Designing a minibinder against RsfS

Our target was RsfS from Actinomycetota, a ribosomal silencing factor that keeps the two ribosomal subunits from joining. Its site combined strands, loops and helices, with hydrophobic side chains lying among charged ones.

The target sequence: MSAAPESLKMAEVAALAAADKLGHDITVIDVSEQLVITDLFVIASADNERQVNAIVDEVEDKLREAGHKPARREGTREGRWVLLDYVDIVVHIQHAEERTLYALDRMWKDCPVIEIEGL

The starting binder, with 80 residues in three helices: MSESARAAYRRAVRAQREFMTELTRYQMAAMSGDEEELREALEEALEALEEAVEATRTERFLRLAENVLEYIDEVLEARR

Predicted complex (target, then binder):
């Protein structure tokens, strides 16, 4: 199966929101052929806990403006990794150190990467 | 779609959602210093993975499962 047009729009909104708060290494991964319901992962890196929170807030705000609320939110006690689960997409905001050590990208290495204009 | 196909689809969705939840909790537990928490999260993630493989049983999902097991090995090795 391929990612739905609405899922692609959500991922674009999330990726650009992360960039607005100076997130880096922003990657969109098309997992729609591997998973039954989730189409896309959006992964962004931040340099500290405050920036993680700023990116999370911006992603949530922009997706809410587009009519989407998360079904689930997870995070570490230290605030260095936050997951926002929108069912059709999943957004990961990680401190750059954890991004490197616990590289989610490696697990999904067989999946296509989606190019987002404006990144 | 038949009723039995819908039931199989719903089981695969639930199993994959549970697997993704438990995998995320394992990844986050690996960042803690609590070895018992990590061990418990690993057990739950592996059980959820096994169930998701059984419920899904496509070649593409099986390849994902292999990548996940390799990832788990890498995370455990990095902590040593």
């Amino acid at each position: 199966m391929s990612a739905a047009p609405e899922s692609l729009k959500m991922a674009e909104v999330a990726a650009l929101a992360a960039a607005d708060k100076l997130g880096h290494d922003i990657t969109v991964i098309d997992v729609s052929e591997q998973l039954v319901i989730t189409d896309l992962f959006v992964i962004a890196s931040a340099d500290n806990e405050r920036q993680v929170n700023a990116i999370v807030d911006e992603v949530e705000d922009k997706l809410r403006e587009a009519g989407h609320k998360p079904a689930r939110r997870e995070g570490t006690r230290e605030g260095r990794w936050v997951l926002l689960d929108y069912v059709d997409i999943v957004v990961h905001i990680q401190h750059a150190e954890e991004r490197t050590l616990y590289a989610l990208d490696r697990m999904w290495k067989d999946c296509p990467v989606i190019e987002i204009e404006g990144l | 779609m038949s009723e039995s196909a819908r039931a199989a689809y719903r089981r695969a969705v639930r199993a994959q959602r549970e697997f993704m939840t438990e995998l995320t909790r394992y990844q986050m537990a690996a960042m803690s210093g609590d070895e018992e928490e990590l061990r418990e999260a690993l057990e739950e993630a592996l059980e959820a993975l096994e169930e998701a493989v059984e419920a899904t049983r496509t070649e593409r999902f099986l390849r994902l499962a292999e990548n996940v097991l390799e990832y788990i090995d890498e995370v455990l090795e990095a902590r040593r």

All the structures and outcomes here were predicted by a model, and none was measured in an experiment. The starting binder met the target mainly through helices 1 and 3. A script made each candidate by mutating the best design so far, which I'll call the incumbent. Mutations always refer to the binder.

1. We began with Q16F and E37Y, and the modelled interface deteriorated sharply. In binder helix 1, Gln16 had touched target Leu35 and Val36 and hydrogen-bonded to the Val36 backbone, while Glu37 in helix 2 had paired with target Arg77. Phenylalanine cannot make that hydrogen bond, nor tyrosine that salt bridge, and no reliable pose emerged.

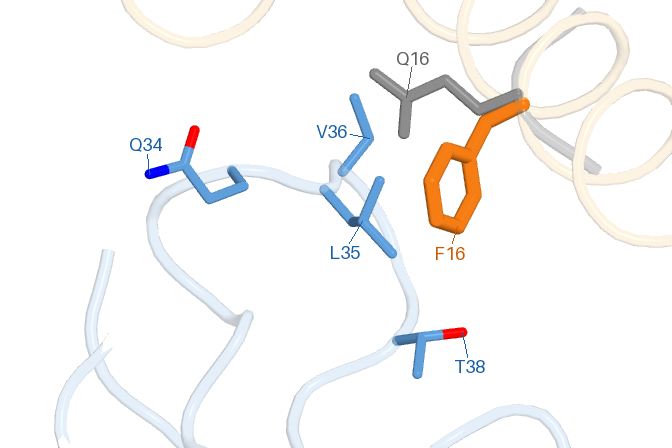
Q16F laid onto the earlier pose, with the old side chain gray, the new one orange, and target Gln34, Leu35 and Val36 blue. Throughout, dashed lines are the polar contacts of just the one model drawn; the text follows the consensus of the predictions, so the two can differ.

2. R60H, E70K and Y71R, all in helix 3, were predicted to impair binding. Binder Arg60 and Glu70 had formed salt bridges with target Glu33 and Lys109, and binder Tyr71 had rested against target Tyr102 and Met107. The new pose was uncertain, perhaps because both charge pairs and an aromatic contact were disturbed at once.

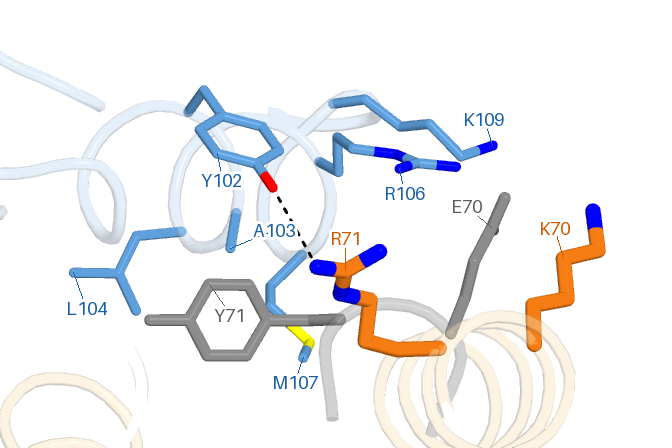
Y71R and E70K beside target Tyr102, Met107 and Lys109.

3. With Q16W alone, the modelled interface deteriorated severely. The binder could not be placed with confidence. I would infer that this position suited a slender polar side chain able to bond to the target's Val36 backbone, a job the bulky indole did poorly.

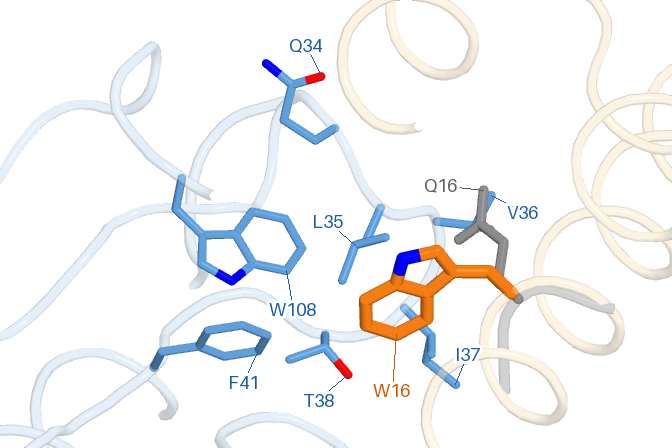
Q16W laid onto the earlier pose, near target Leu35, Val36 and Ile37.

4. F19W with A45L improved the modelled interface, and this candidate became the incumbent. In binder helix 1, Phe19 had made no consistent contact, whereas the larger tryptophan reached target Leu35 and Trp108. Binder Leu45 in helix 2, like the alanine before it, had no stable partner on the target. Added hydrophobic burial probably outweighed a lost salt bridge from binder Arg17 to target Asp85, although neither mutation was tested alone.

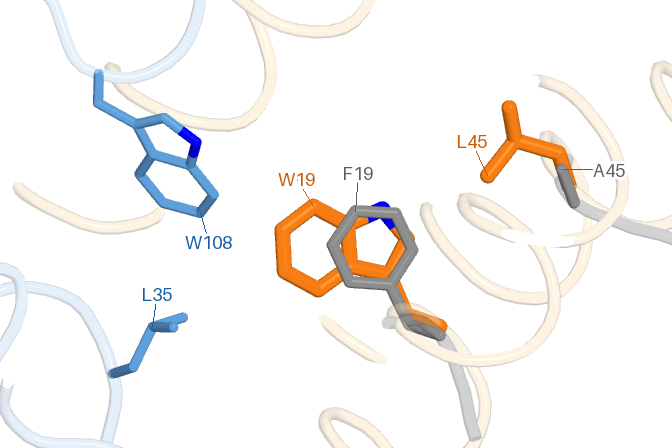
F19W and A45L, with target Leu35 and Trp108.

5. Next came T24V and E70D, which were predicted to impair binding. Binder Thr24 had only grazed target Leu83, and valine settled against both Leu83 and Trp81. The shorter Asp70, however, lost the salt bridge to target Lys109, which may have cost more than the packing gained.

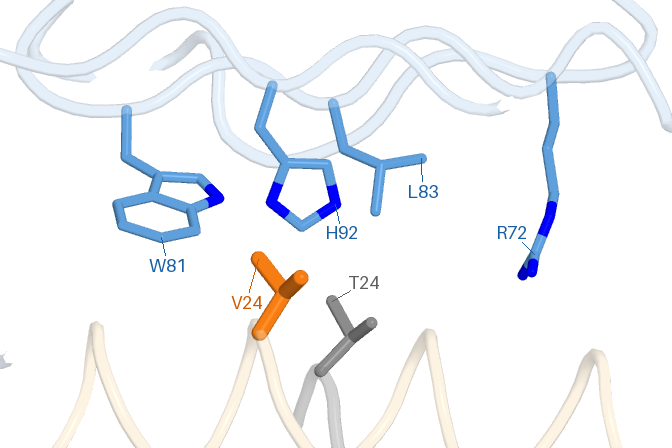
T24V near target Trp81 and Leu83.

6. Under T21R, Q27N and M31L, the modelled interface improved, and all three helix 1 mutations were carried forward. Binder Asn27 kept glutamine's contact with target Trp81, and binder Leu31 kept methionine's contacts with target Thr76, Trp81, Glu98 and Tyr102. Position 21, previously without a steady partner, now put a positive charge near target Arg72. Binder Met20 gained target Trp108, but the contacts offered no clear explanation.

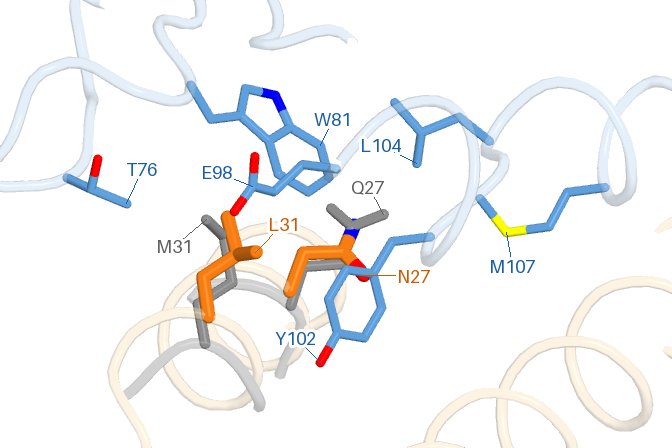
M31L and Q27N among target Thr76, Trp81, Glu98 and Tyr102.

7. V13L and Y71W were predicted to impair binding greatly. Binder Val13 had lain against target Val36, and binder Tyr71 against target Tyr102 and Met107. Both replacements were larger, so crowding was plausible, but there was no trustworthy pose to inspect.

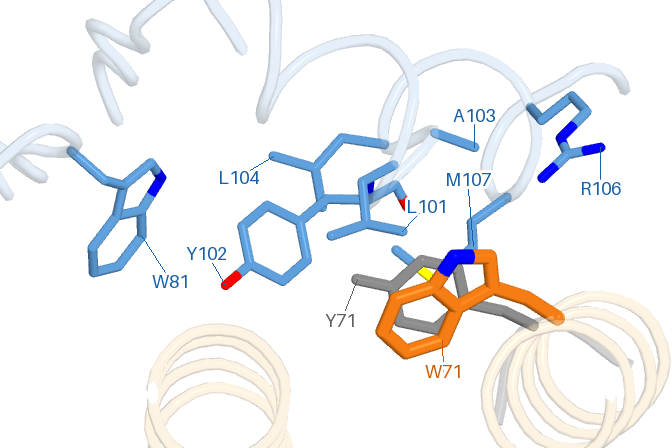
Y71W beside target Tyr102, Leu104 and Met107.

8. With R60P, the modelled interface deteriorated. The proline touched target Glu33 and Gln34 but could not keep arginine's salt bridge to Glu33. The missing charge was a likely cause, though proline may also have distorted binder helix 3.

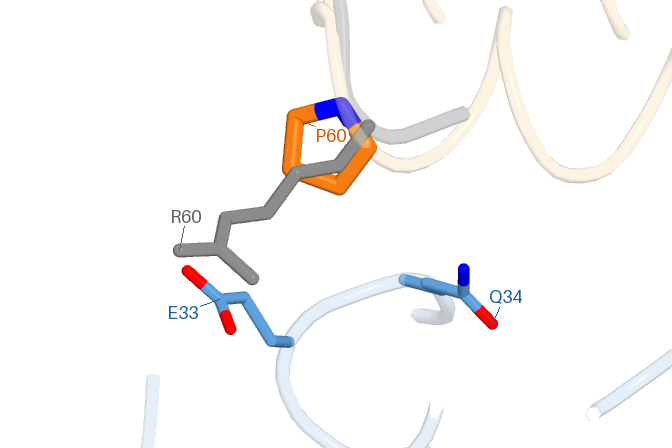
R60P next to target Glu33 and Gln34.

9. M28T, A30W and R63K brought a large deterioration in the modelled interface. Binder Met28 had covered target Gly75, Thr76 and Trp81, and binder Ala30 had sat against target Tyr102. Neither replacement held a steady contact, and binder Lys63 only brushed target Asp110, where arginine had packed. Threonine may have been too short, or tryptophan too large.

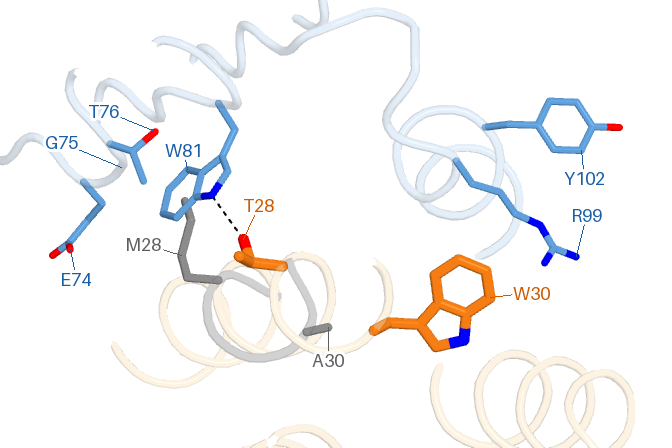
M28T and A30W, with target Gly75, Thr76, Trp81 and Tyr102.

10. The combination of L31A, L64M and E70Q was predicted to impair binding. Binder Ala31 kept target Trp81 and Tyr102 but no longer reached Thr76 or Glu98. Binder Gln70 replaced the salt bridge to target Lys109 with a hydrogen bond. Binder Met64 added target Gln34 to leucine's contact with Trp108, apparently too little to compensate.

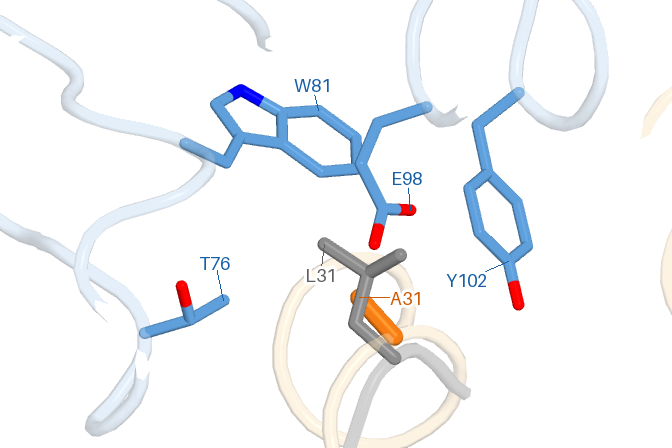
L31A among target Thr76, Trp81, Glu98 and Tyr102.

11. E74K, in helix 3, was predicted to improve binding and joined the incumbent. Binder Glu74 had formed a salt bridge with target Arg106, whereas lysine hardly touched that residue. The contacts did not explain the gain, but they showed that a modelled salt bridge could be dispensable.

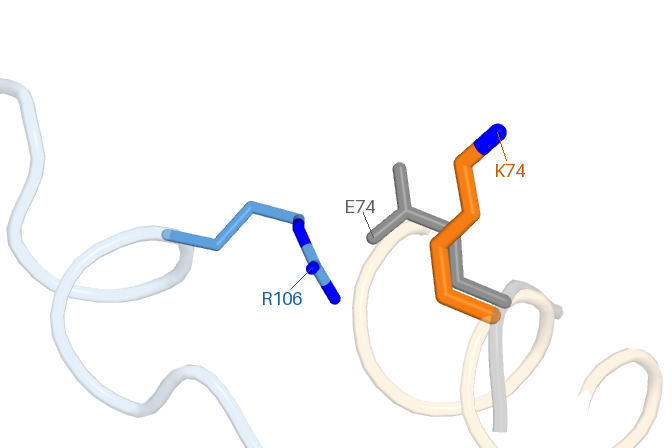
E74K beside target Arg106.

12. M20F left the modelled interface about as good as before, so the incumbent stayed. In binder helix 1, Met20 had touched target Phe41, and phenylalanine also reached target Ile37, Leu83 and Val90. Meanwhile binder Val13 lost its contact with Ile37, which may have offset the wider packing.

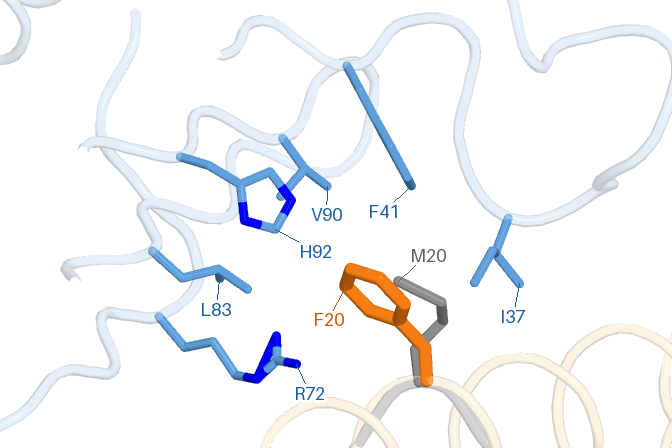
M20F among target Ile37, Phe41, Leu83 and Val90.

13. When Y9D, R17V and L23F came together in helix 1, the modelled interface deteriorated badly. The original residues had rested on target Val36, Ile37 and Met107, respectively, and the candidate had no dependable pose. A carboxylate beside hydrophobic Val36 was one suspect, though any of the mutations could have contributed.

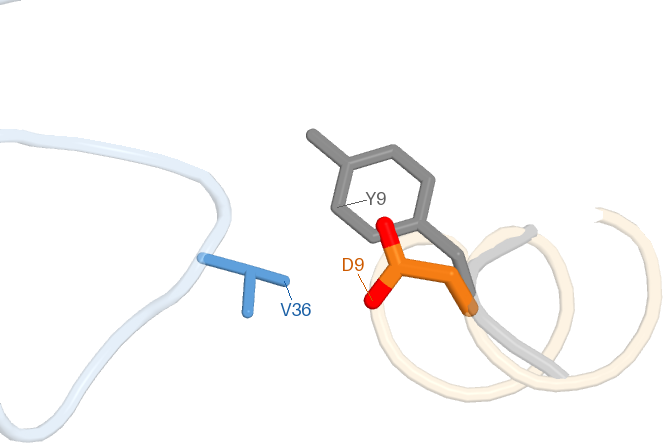
Y9D laid onto the earlier pose, beside target Val36.

14. L31F and L64E were predicted to impair binding severely. Binder Phe31 touched target Arg80, Glu98 and Tyr102 but lacked the earlier backbone hydrogen bond to Tyr102. Binder Leu64 had contacted target Gln34, Met107 and Trp108, of which glutamate retained only Trp108. A charge against that largely hydrophobic patch was probably costly.

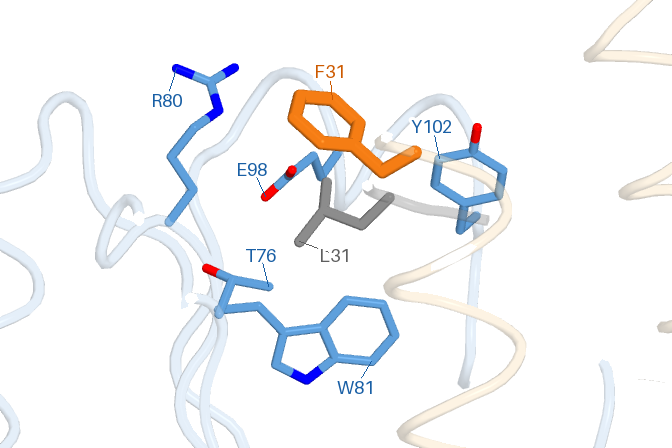
L31F near target Arg80, Glu98 and Tyr102.

15. Pairing M20F with A78R left predicted binding essentially unchanged, and neither mutation was kept. Binder Phe20 made the same broad contacts as before. Near the end of helix 3, arginine exchanged alanine's contact with target Leu101 for one with the like-charged target Arg99, with little apparent effect.

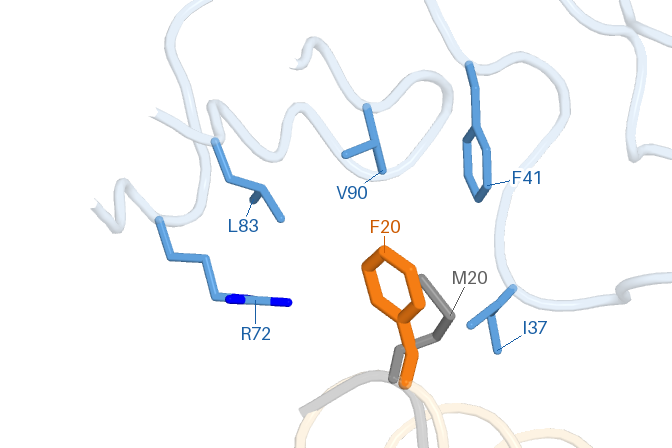
M20F with target Ile37, Phe41, Arg72, Leu83 and Val90.

16. A30E and L64M made the modelled interface deteriorate steeply. Binder Ala30 had nestled against target Tyr102 and hydrogen-bonded to it through its own backbone, while binder Leu64 had met target Gln34, Met107 and Trp108. No convincing pose remained. Together with A30W, this suggested limited room at position 30, although L64M had also appeared in a losing candidate.

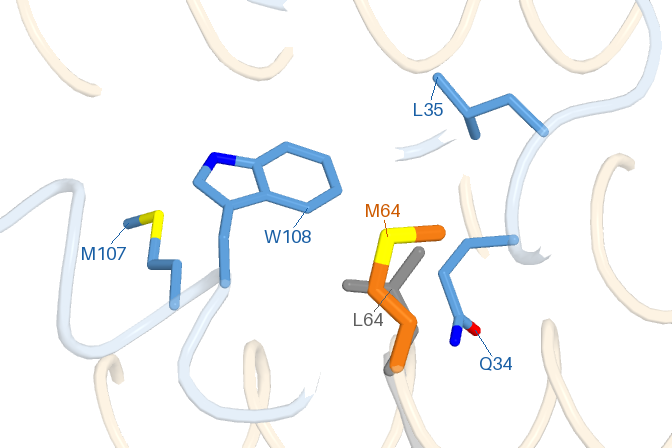
L64M beside target Gln34, Met107 and Trp108.

17. Q16A, E70D and K74R were predicted to impair binding by a wide margin. Binder Ala16 lost the hydrogen bond to target Val36 and the packing on Leu35 and Ile37, and binder Asp70 again fell short of target Lys109. Where lysine had skimmed target Arg106, binder Arg74 lay near that like charge and bonded to the backbone of target Thr100 and Leu101. Those new bonds evidently did not cover the losses.

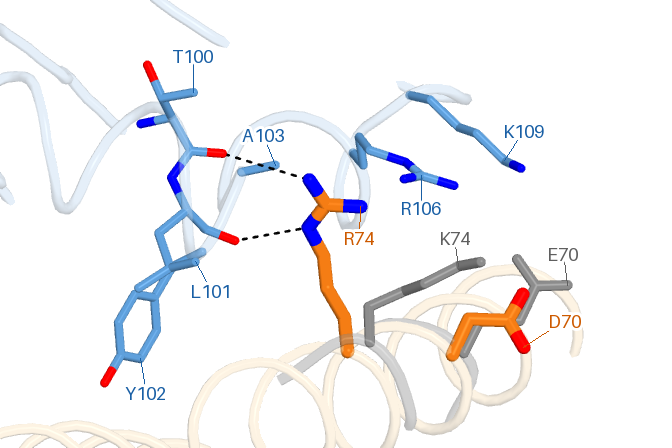
K74R and E70D, with target Thr100, Leu101, Arg106 and Lys109.

18. With L38F, in helix 2, the modelled interface deteriorated greatly. Neither side chain made steady contact with the target, so the contacts gave no explanation. The larger ring may have disturbed the packing of the binder's own helices.

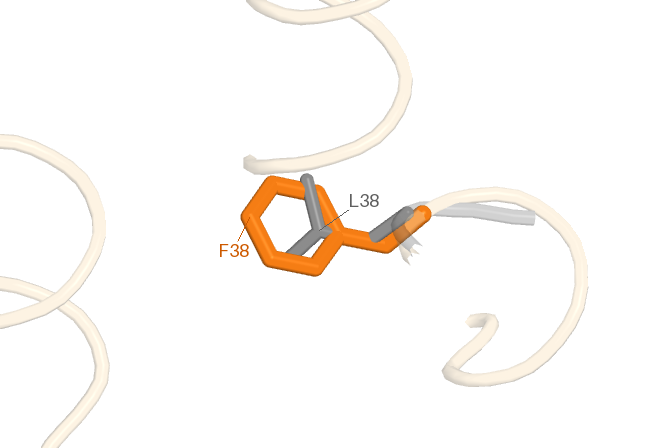
L38F, with no target residue close enough to be drawn.

The best design overall was candidate 11, carrying F19W, T21R, Q27N, M31L, A45L and E74K. Its interface was confidently predicted and much improved over the start.

Its sequence: MSESARAAYRRAVRAQREWMRELTRYNMAALSGDEEELREALEELLEALEEAVEATRTERFLRLAENVLEYIDKVLEARR

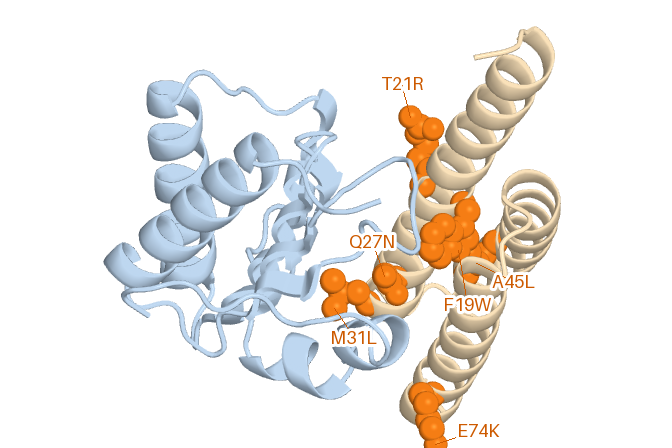
The final complex, with the target pale blue, the binder pale orange and the side chains that differ from the start as orange spheres.

So what did this target want from a binder? Along helix 1, the predictions favored glutamine at 16, bonded to the target's Val36 backbone, with nonpolar packing nearby from Tyr9, Val13 and Trp19. Position 20 accepted methionine or phenylalanine. Further along, they favored a long Met28, a small Ala30 and a medium-sized Leu31 around target Trp81 and Tyr102. On helix 3, they favored hydrophobic Leu64 and aromatic Tyr71 against target Met107, flanked by binder Arg60 and Glu70, charged and long enough to reach target Glu33 and Lys109.

Many of those preferences came from combined mutations and remained tentative. The clearest things to avoid, each tested alone, were tryptophan at 16, proline at 60 and phenylalanine at 38. More broadly, the predictions favored matching each side chain's size and polarity to its surroundings over simply adding contacts.